A tyrosine sits on a helix amid hydrophobic and acidic side chains at the binding site of our target, a PapB/FocB family fimbrial expression transcriptional regulator from Escherichia. The binder is a 124-residue nanobody, numbered sequentially rather than by an antibody scheme.

Target sequence: MKYVIMPGEVKDNLFEGIINISSIRSEKVIMSLYDYFVLGFTRNEICSKNGINPGYLSIKIREFHDLYKKIHTIFPVNK

Starting nanobody: QVQLVESGGGLVQPGGSLRLSCAASGFTFNYYLMNWVRQPPGKGLEWVSAITTSFGITYYADSVEGRFTIIRDNDKKMVYLQMTSLKTEDTAVYYCARVETGTGNPRTEHAEPEGQGTQVTVSS

Computed backbone of the complex, before any changes:
């Protein structure tokens, strides 16, 4: 599936766009997802740095990734 | 043509303050994380600070946290580093650097200088 993303592979502007269309509003969650998708920190590093619950982080990573997939299904961008 | 022009360096006493500026041109400023890196005399590059475009998230090296503040102005395409409580260990050439996101190159510590830098000397 060409819409699977790896940590650190999301551009900053795309990250902003996806957050803005999501229901995600917590600063801690936004920072944690930025660390993961844009900067490529590992899940363990993020939990240590930001104090976010690992299970909750996993849920939010999936939520973000699902929106990413939907957007790329509607507006396909070949890499 | 990509340009990053650093300025604002100088000679200050320990405990002093200084504000560095970085003027950016020749690229889409808002697409890049902006960083400060420094090169102490006779040493390699050391990452100092970063600021994101989206959400204004800031990051600092442990050695400067609480003393330095990174600021960006997207309208003016400027990055600043406000330095306070300066120590002799802060003596270095300071560079701003950009990091393109979405390339799979993690961590802001991989930012590479593109300008001439500005000399900061902290000496009693």
């Amino acid at each position: 599936m060409k819409y699977v993303i790896m940590p650190g592979e999301v551009k900053d502007n795309l990250f902003e766009g996806i957050i803005n269309i999501s229901s995600i509003r917590s600063e801690k969650v936004i920072m944690s997802l930025y660390d993961y998708f844009v900067l490529g920190f590992t899940r363990n590093e993020i939990c240590s740095k930001n104090g976010i619950n690992p299970g909750y982080l996993s849920i939010k990573i999936r939520e973000f990734h699902d929106l990413y997939k939907k957007i790329h299904t509607i507006f396909p961008v070949n890499k | 043509q990509v340009q990053l022009v650093e300025s604002g360096g100088g000679l200050v006493q320990p405990g002093g303050s200084l504000r560095l500026s970085c003027a950016a041109s020749g690229f889409t400023f808002n697409y890049y994380l902006m960083n400060w890196v420094r090169q102490p005399p006779g040493k390699g590059l050391e990452w100092v600070s970063a600021i994101t475009t989206s959400f204004g998230i800031t990051y600092y090296a442990d050695s400067v946290e609480g003393r330095f503040t990174i600021i960006r102005d997207n309208d003016k395409k400027m990055v600043y580093l406000q330095m306070t409580s300066l120590k002799t260990e802060d003596t270095a050439v300071y560079y701003c650097a950009r990091v393109e996101t979405g390339t799979g190159n993690p961590r802001t510590e991989h930012a590479e200088p593109e300008g001439q830098g500005t000399q900061v000397t902290v000496s009693s």

That tyrosine is the target's Y34. Each candidate is compared with the parent sequence, meaning the best design so far, and every mutation is in the binder. All structures and binding outcomes here are computed predictions, not measurements.

Versus the parent sequence, the G102->Y candidate is predicted to be a far weaker binder. The glycine lightly brushes the target loop from G8 to K11, and the tyrosine version has no reliable bound structure. A large ring probably cannot fit so close to that loop.

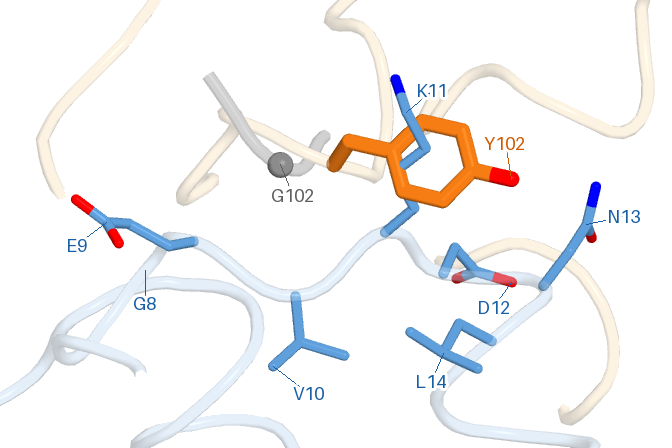
G102->Y overlaid on the parent's pose near target G8 to L14, with the old residue gray, the new one orange and target residues blue. The close-ups each come from a single predicted structure, whose polar contacts are dashed; only those that persist from model to model count as bonds in the text.

With T52->R and G102->N, predicted affinity falls. The binder's T52 rests against target Y34, and the candidate cannot be placed with confidence. Both mutations add bulk near the target, so crowding is plausible, but neither can be blamed alone.

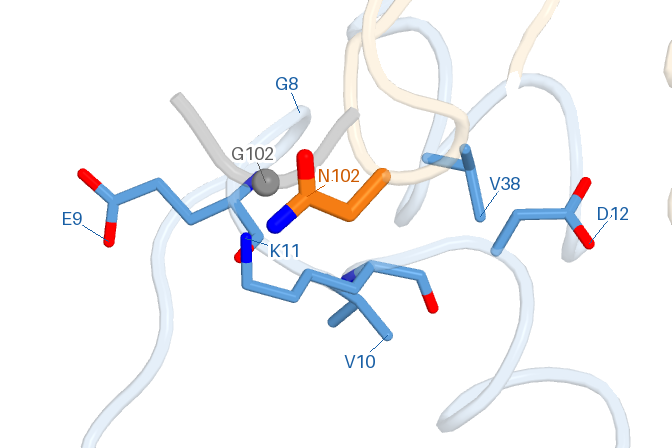
G102->N overlaid on the parent's pose, beside target G8 to D12 and V38.

Pairing L33->M with G102->A greatly hurts modelled binding. The binder's L33 only grazes target Y34 and L39, and no dependable pose emerges for the pair. Even a methyl group may be unwelcome at position 102, though the methionine could equally be responsible.

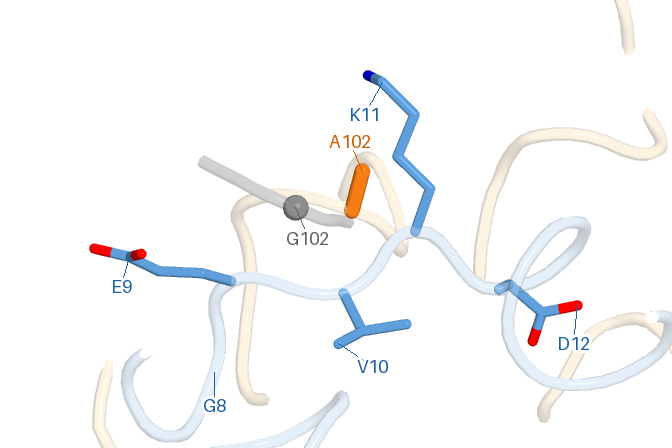
G102->A overlaid on the parent's pose, beside target G8 to D12.

Carrying T101->V, the binder is impaired in predicted binding. The threonine lies against target D12 and V38 and hydrogen-bonds to the D12 backbone, while the valine's placement is uncertain. Valine has nearly the same shape but no hydroxyl, which suggests that the hydrogen bond matters.

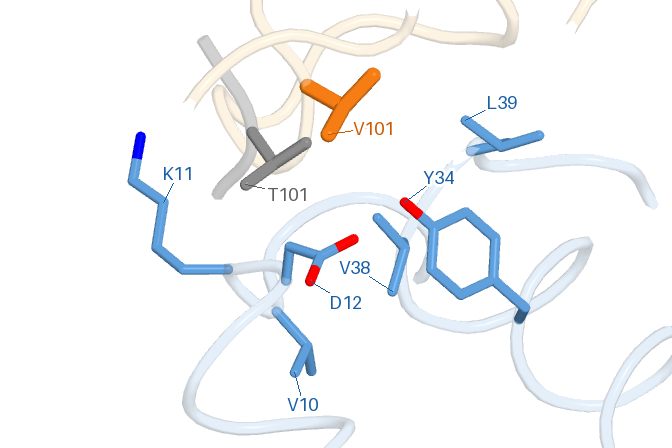
T101->V among target D12, Y34, V38 and L39.

Against the parent sequence, the T52->S candidate is predicted to be the stronger binder. Serine keeps the threonine's contact with target Y34, and the binder's L33 now settles against that ring too. Removing a methyl group may let the surfaces fit more closely. This candidate becomes the parent sequence.

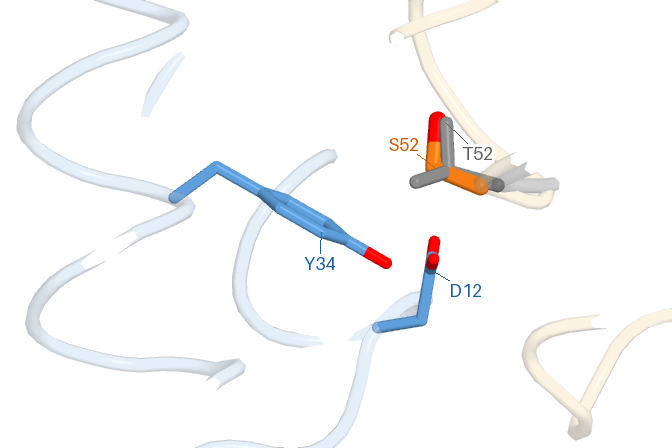
T52->S beside target D12 and Y34.

With F55->N, computed affinity falls steeply. The phenylalanine nestles among target F15, E16, I19 and I30, a largely hydrophobic patch. Asparagine yields no trustworthy complex, presumably because a small polar amide cannot replace the ring's nonpolar surface.

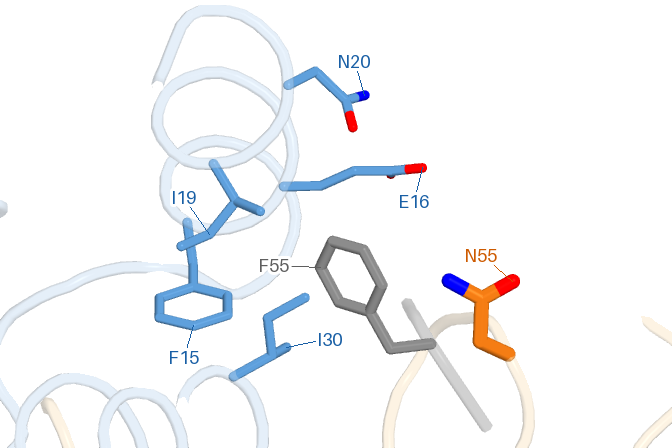
F55->N overlaid on the parent's pose, among target F15, E16, I19 and I30.

The mutation L33->Q severely hurts predicted binding. In this parent the leucine leans on target Y34 and L39, and with glutamine the bound arrangement is unresolved. An amide between those side chains would probably shed water without finding hydrogen-bond partners.

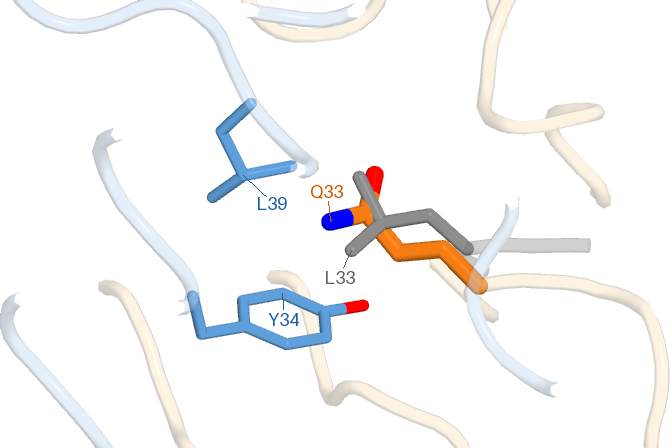
L33->Q beside target Y34 and L39.

Carrying T108->Y, the binder is improved in modelled binding. Threonine has no lasting contact with the target, whereas tyrosine reaches target L39 and F41. The ring's added packing seems to outweigh a lost contact between binder T101 and target K11. The mutation is carried forward.

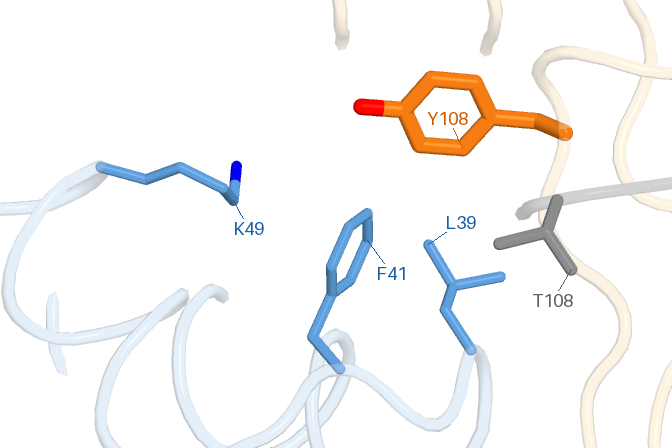
T108->Y near target L39, F41 and K49, with the parent overlaid on the candidate's pose.

Compared with the parent sequence, the F55->S candidate is expected to bind far more weakly. Serine makes no stable contact with the patch that phenylalanine covers. The binder's S54 also loses its hydrogen bonds to target D12, although binder Y59 gains contact with target Y34. As with asparagine, the likely cause is the loss of a hydrophobic anchor.

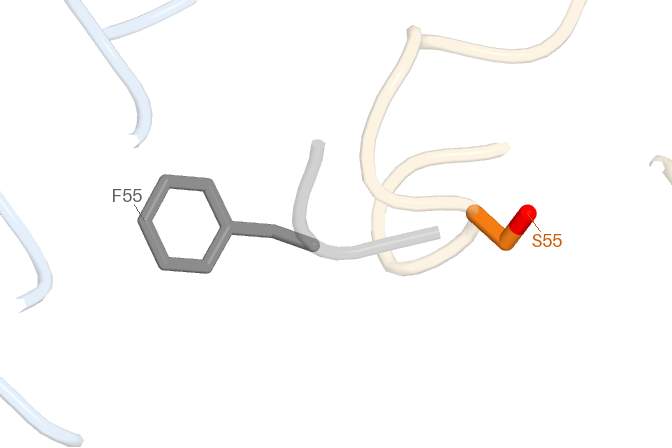
F55->S with the parent overlaid on the candidate's pose and no target residue near enough to draw.

With Y59->H, predicted affinity drops sharply. Histidine keeps the tyrosine's hydrogen bond to target D35 and its contact with L39, and adds a hydrogen bond to target K49, while binder T101 regains target K11. Packing against target M31 disappears, which may matter, but the contacts do not fully explain so large a loss.

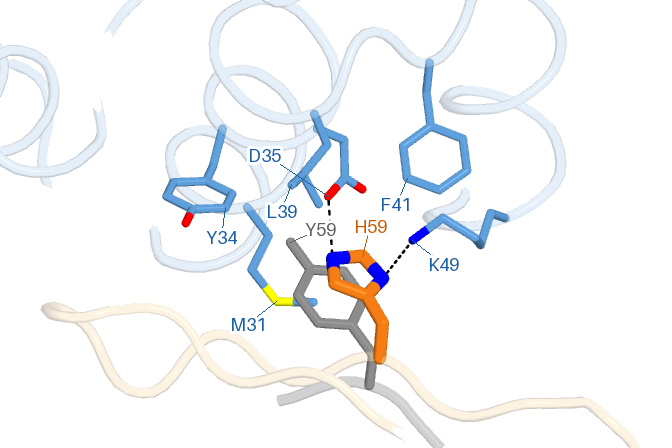
Y59->H among target M31, D35, L39 and K49.

Together, Y31->H and P106->A help computed binding. Binder position 31 goes from skimming target N13 to having no steady partner. Alanine keeps the proline's contact with target L39 but not G8, and binder T53 stops packing against target D12. Meanwhile, the binder's R107 gains a backbone-to-backbone hydrogen bond with target L39. Removing proline may free the loop to form it, though neither mutation is tested alone. Both join the parent sequence.

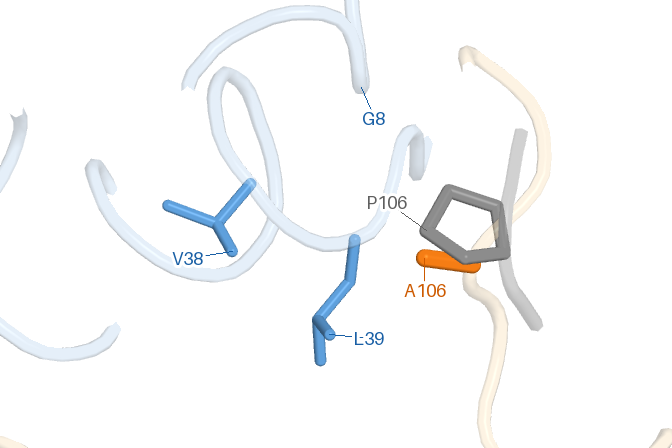
P106->A near target G8, V38 and L39.

Carrying A106->V and R107->L, the binder is predicted to bind less well. Valine still touches target L39 and now makes a backbone hydrogen bond to it. Leucine, however, gives up the arginine's own bond to L39, its packing against target F41 and its salt bridge with target E45. Binder Y59 also loses target M31. The missing arginine is a plausible cause, but the pair cannot be separated.

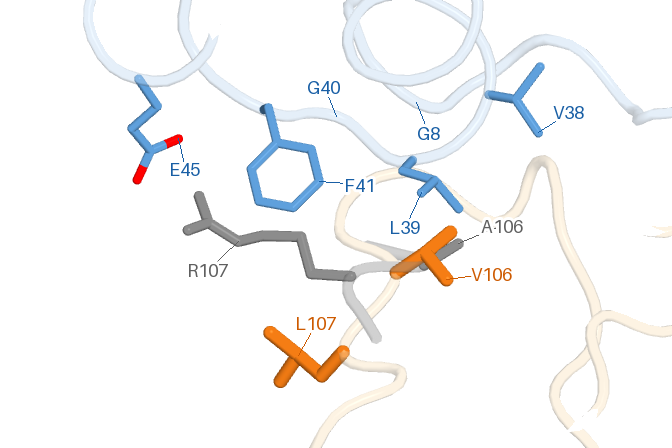
A106->V and R107->L near target L39, F41 and E45.

Versus the parent sequence, the T53->H candidate is modelled as the stronger binder. The backbone hydrogen bond to target D12 remains, and histidine also packs against that residue. The larger side chain probably adds contact without disturbing the loop. This candidate is the new parent sequence.

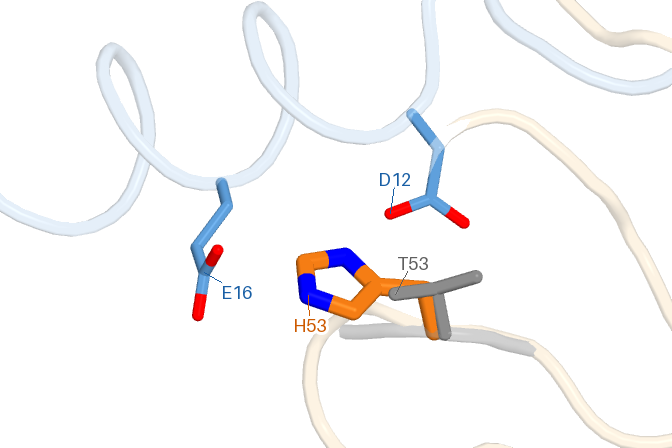
T53->H beside target D12 and E16.

With L33->Y, expected affinity falls a long way. Leucine and tyrosine both lie against target L39, so the contacts offer no explanation. Taken with the glutamine result, this suggests that the position is sensitive to both shape and polarity.

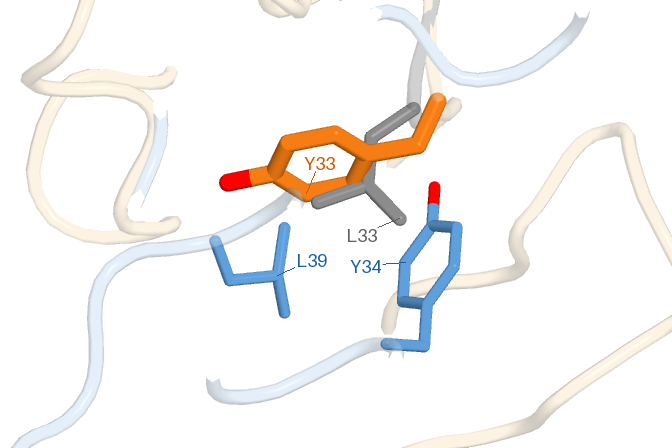
L33->Y beside target Y34 and L39.

The mutation G102->Q hurts modelled binding. The residue's faint contacts shift from target G8 through K11 to K11 through N13. Binder H53 loses its hold on target D12, T101 bonds to D12 through its backbone instead of its side chain, and binder S54 and Y59 gain contacts with target D12 and D35, respectively. Making room for a side chain seems to disturb this network, consistent with the losses in the other candidates that replace this glycine.

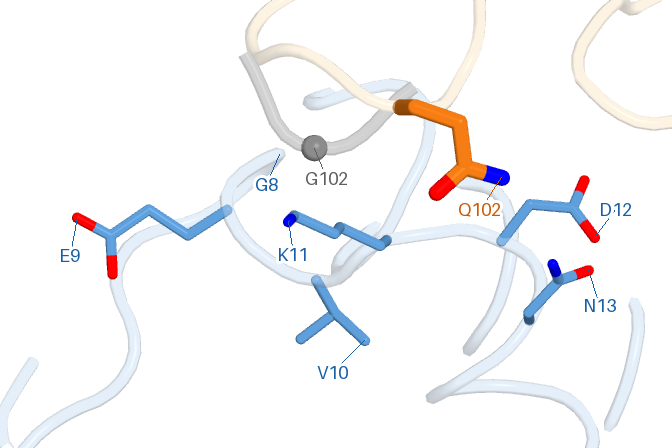
G102->Q alongside target G8 to N13.

Carrying S54->Y and I57->M, the binder is greatly impaired in predicted binding. Tyrosine spreads over target D12, N13 and E16 but forfeits the serine's hydrogen bonds to D12, and binder H53 loses D12 too. Methionine keeps the isoleucine's contacts with target M31 and Y34 and adds I30. The lost hydrogen bonds may outweigh the extra packing, although neither mutation is isolated.

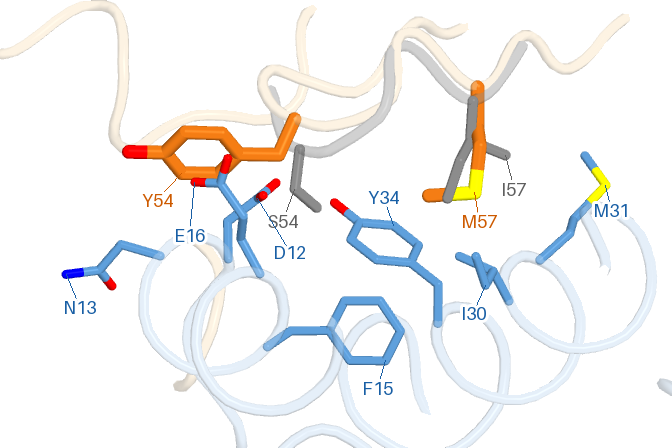
S54->Y and I57->M among target D12, E16, I30, M31 and Y34.

The best design overall is the T53->H candidate, which also carries Y31->H, T52->S, P106->A and T108->Y. It is predicted to bind far better than the start, with a confidently modelled interface.

Final nanobody: QVQLVESGGGLVQPGGSLRLSCAASGFTFNHYLMNWVRQPPGKGLEWVSAISHSFGITYYADSVEGRFTIIRDNDKKMVYLQMTSLKTEDTAVYYCARVETGTGNARYEHAEPEGQGTQVTVSS

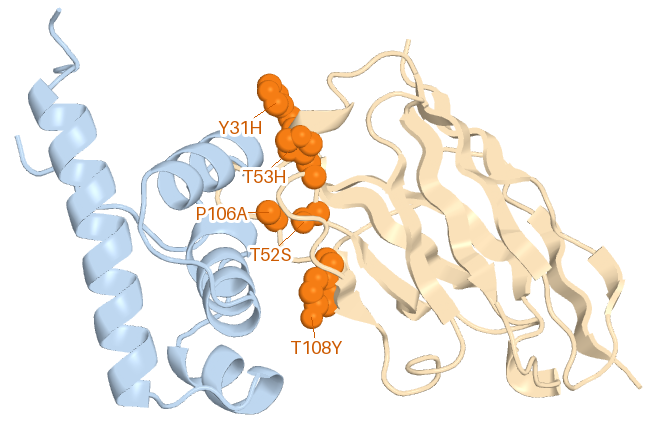
The whole final complex, with the target pale blue, the binder pale orange and side chains that differ from the start as orange spheres.

For this target, the predictions favor hydrophobic packing bordered by specific polar contacts. On the binder, that means phenylalanine at 55 against target F15, I19 and I30, tyrosine at 59 spanning target M31, D35 and L39, leucine at 33 beside target L39, and tyrosine at 108 over target L39 and F41. A small serine at 52 suits target Y34, which binder I57 also touches.

Around target D12, they favor histidine at binder position 53 and small hydroxyl side chains at 54 and 101. With less certainty, since the evidence comes from paired mutations, they favor alanine at 106 and an arginine at 107 that reaches target E45. They disfavor replacing the glycine at 102, small polar residues at 55, glutamine or tyrosine at 33, histidine at 59, and trading hydrogen bonds to target D12 for bulk.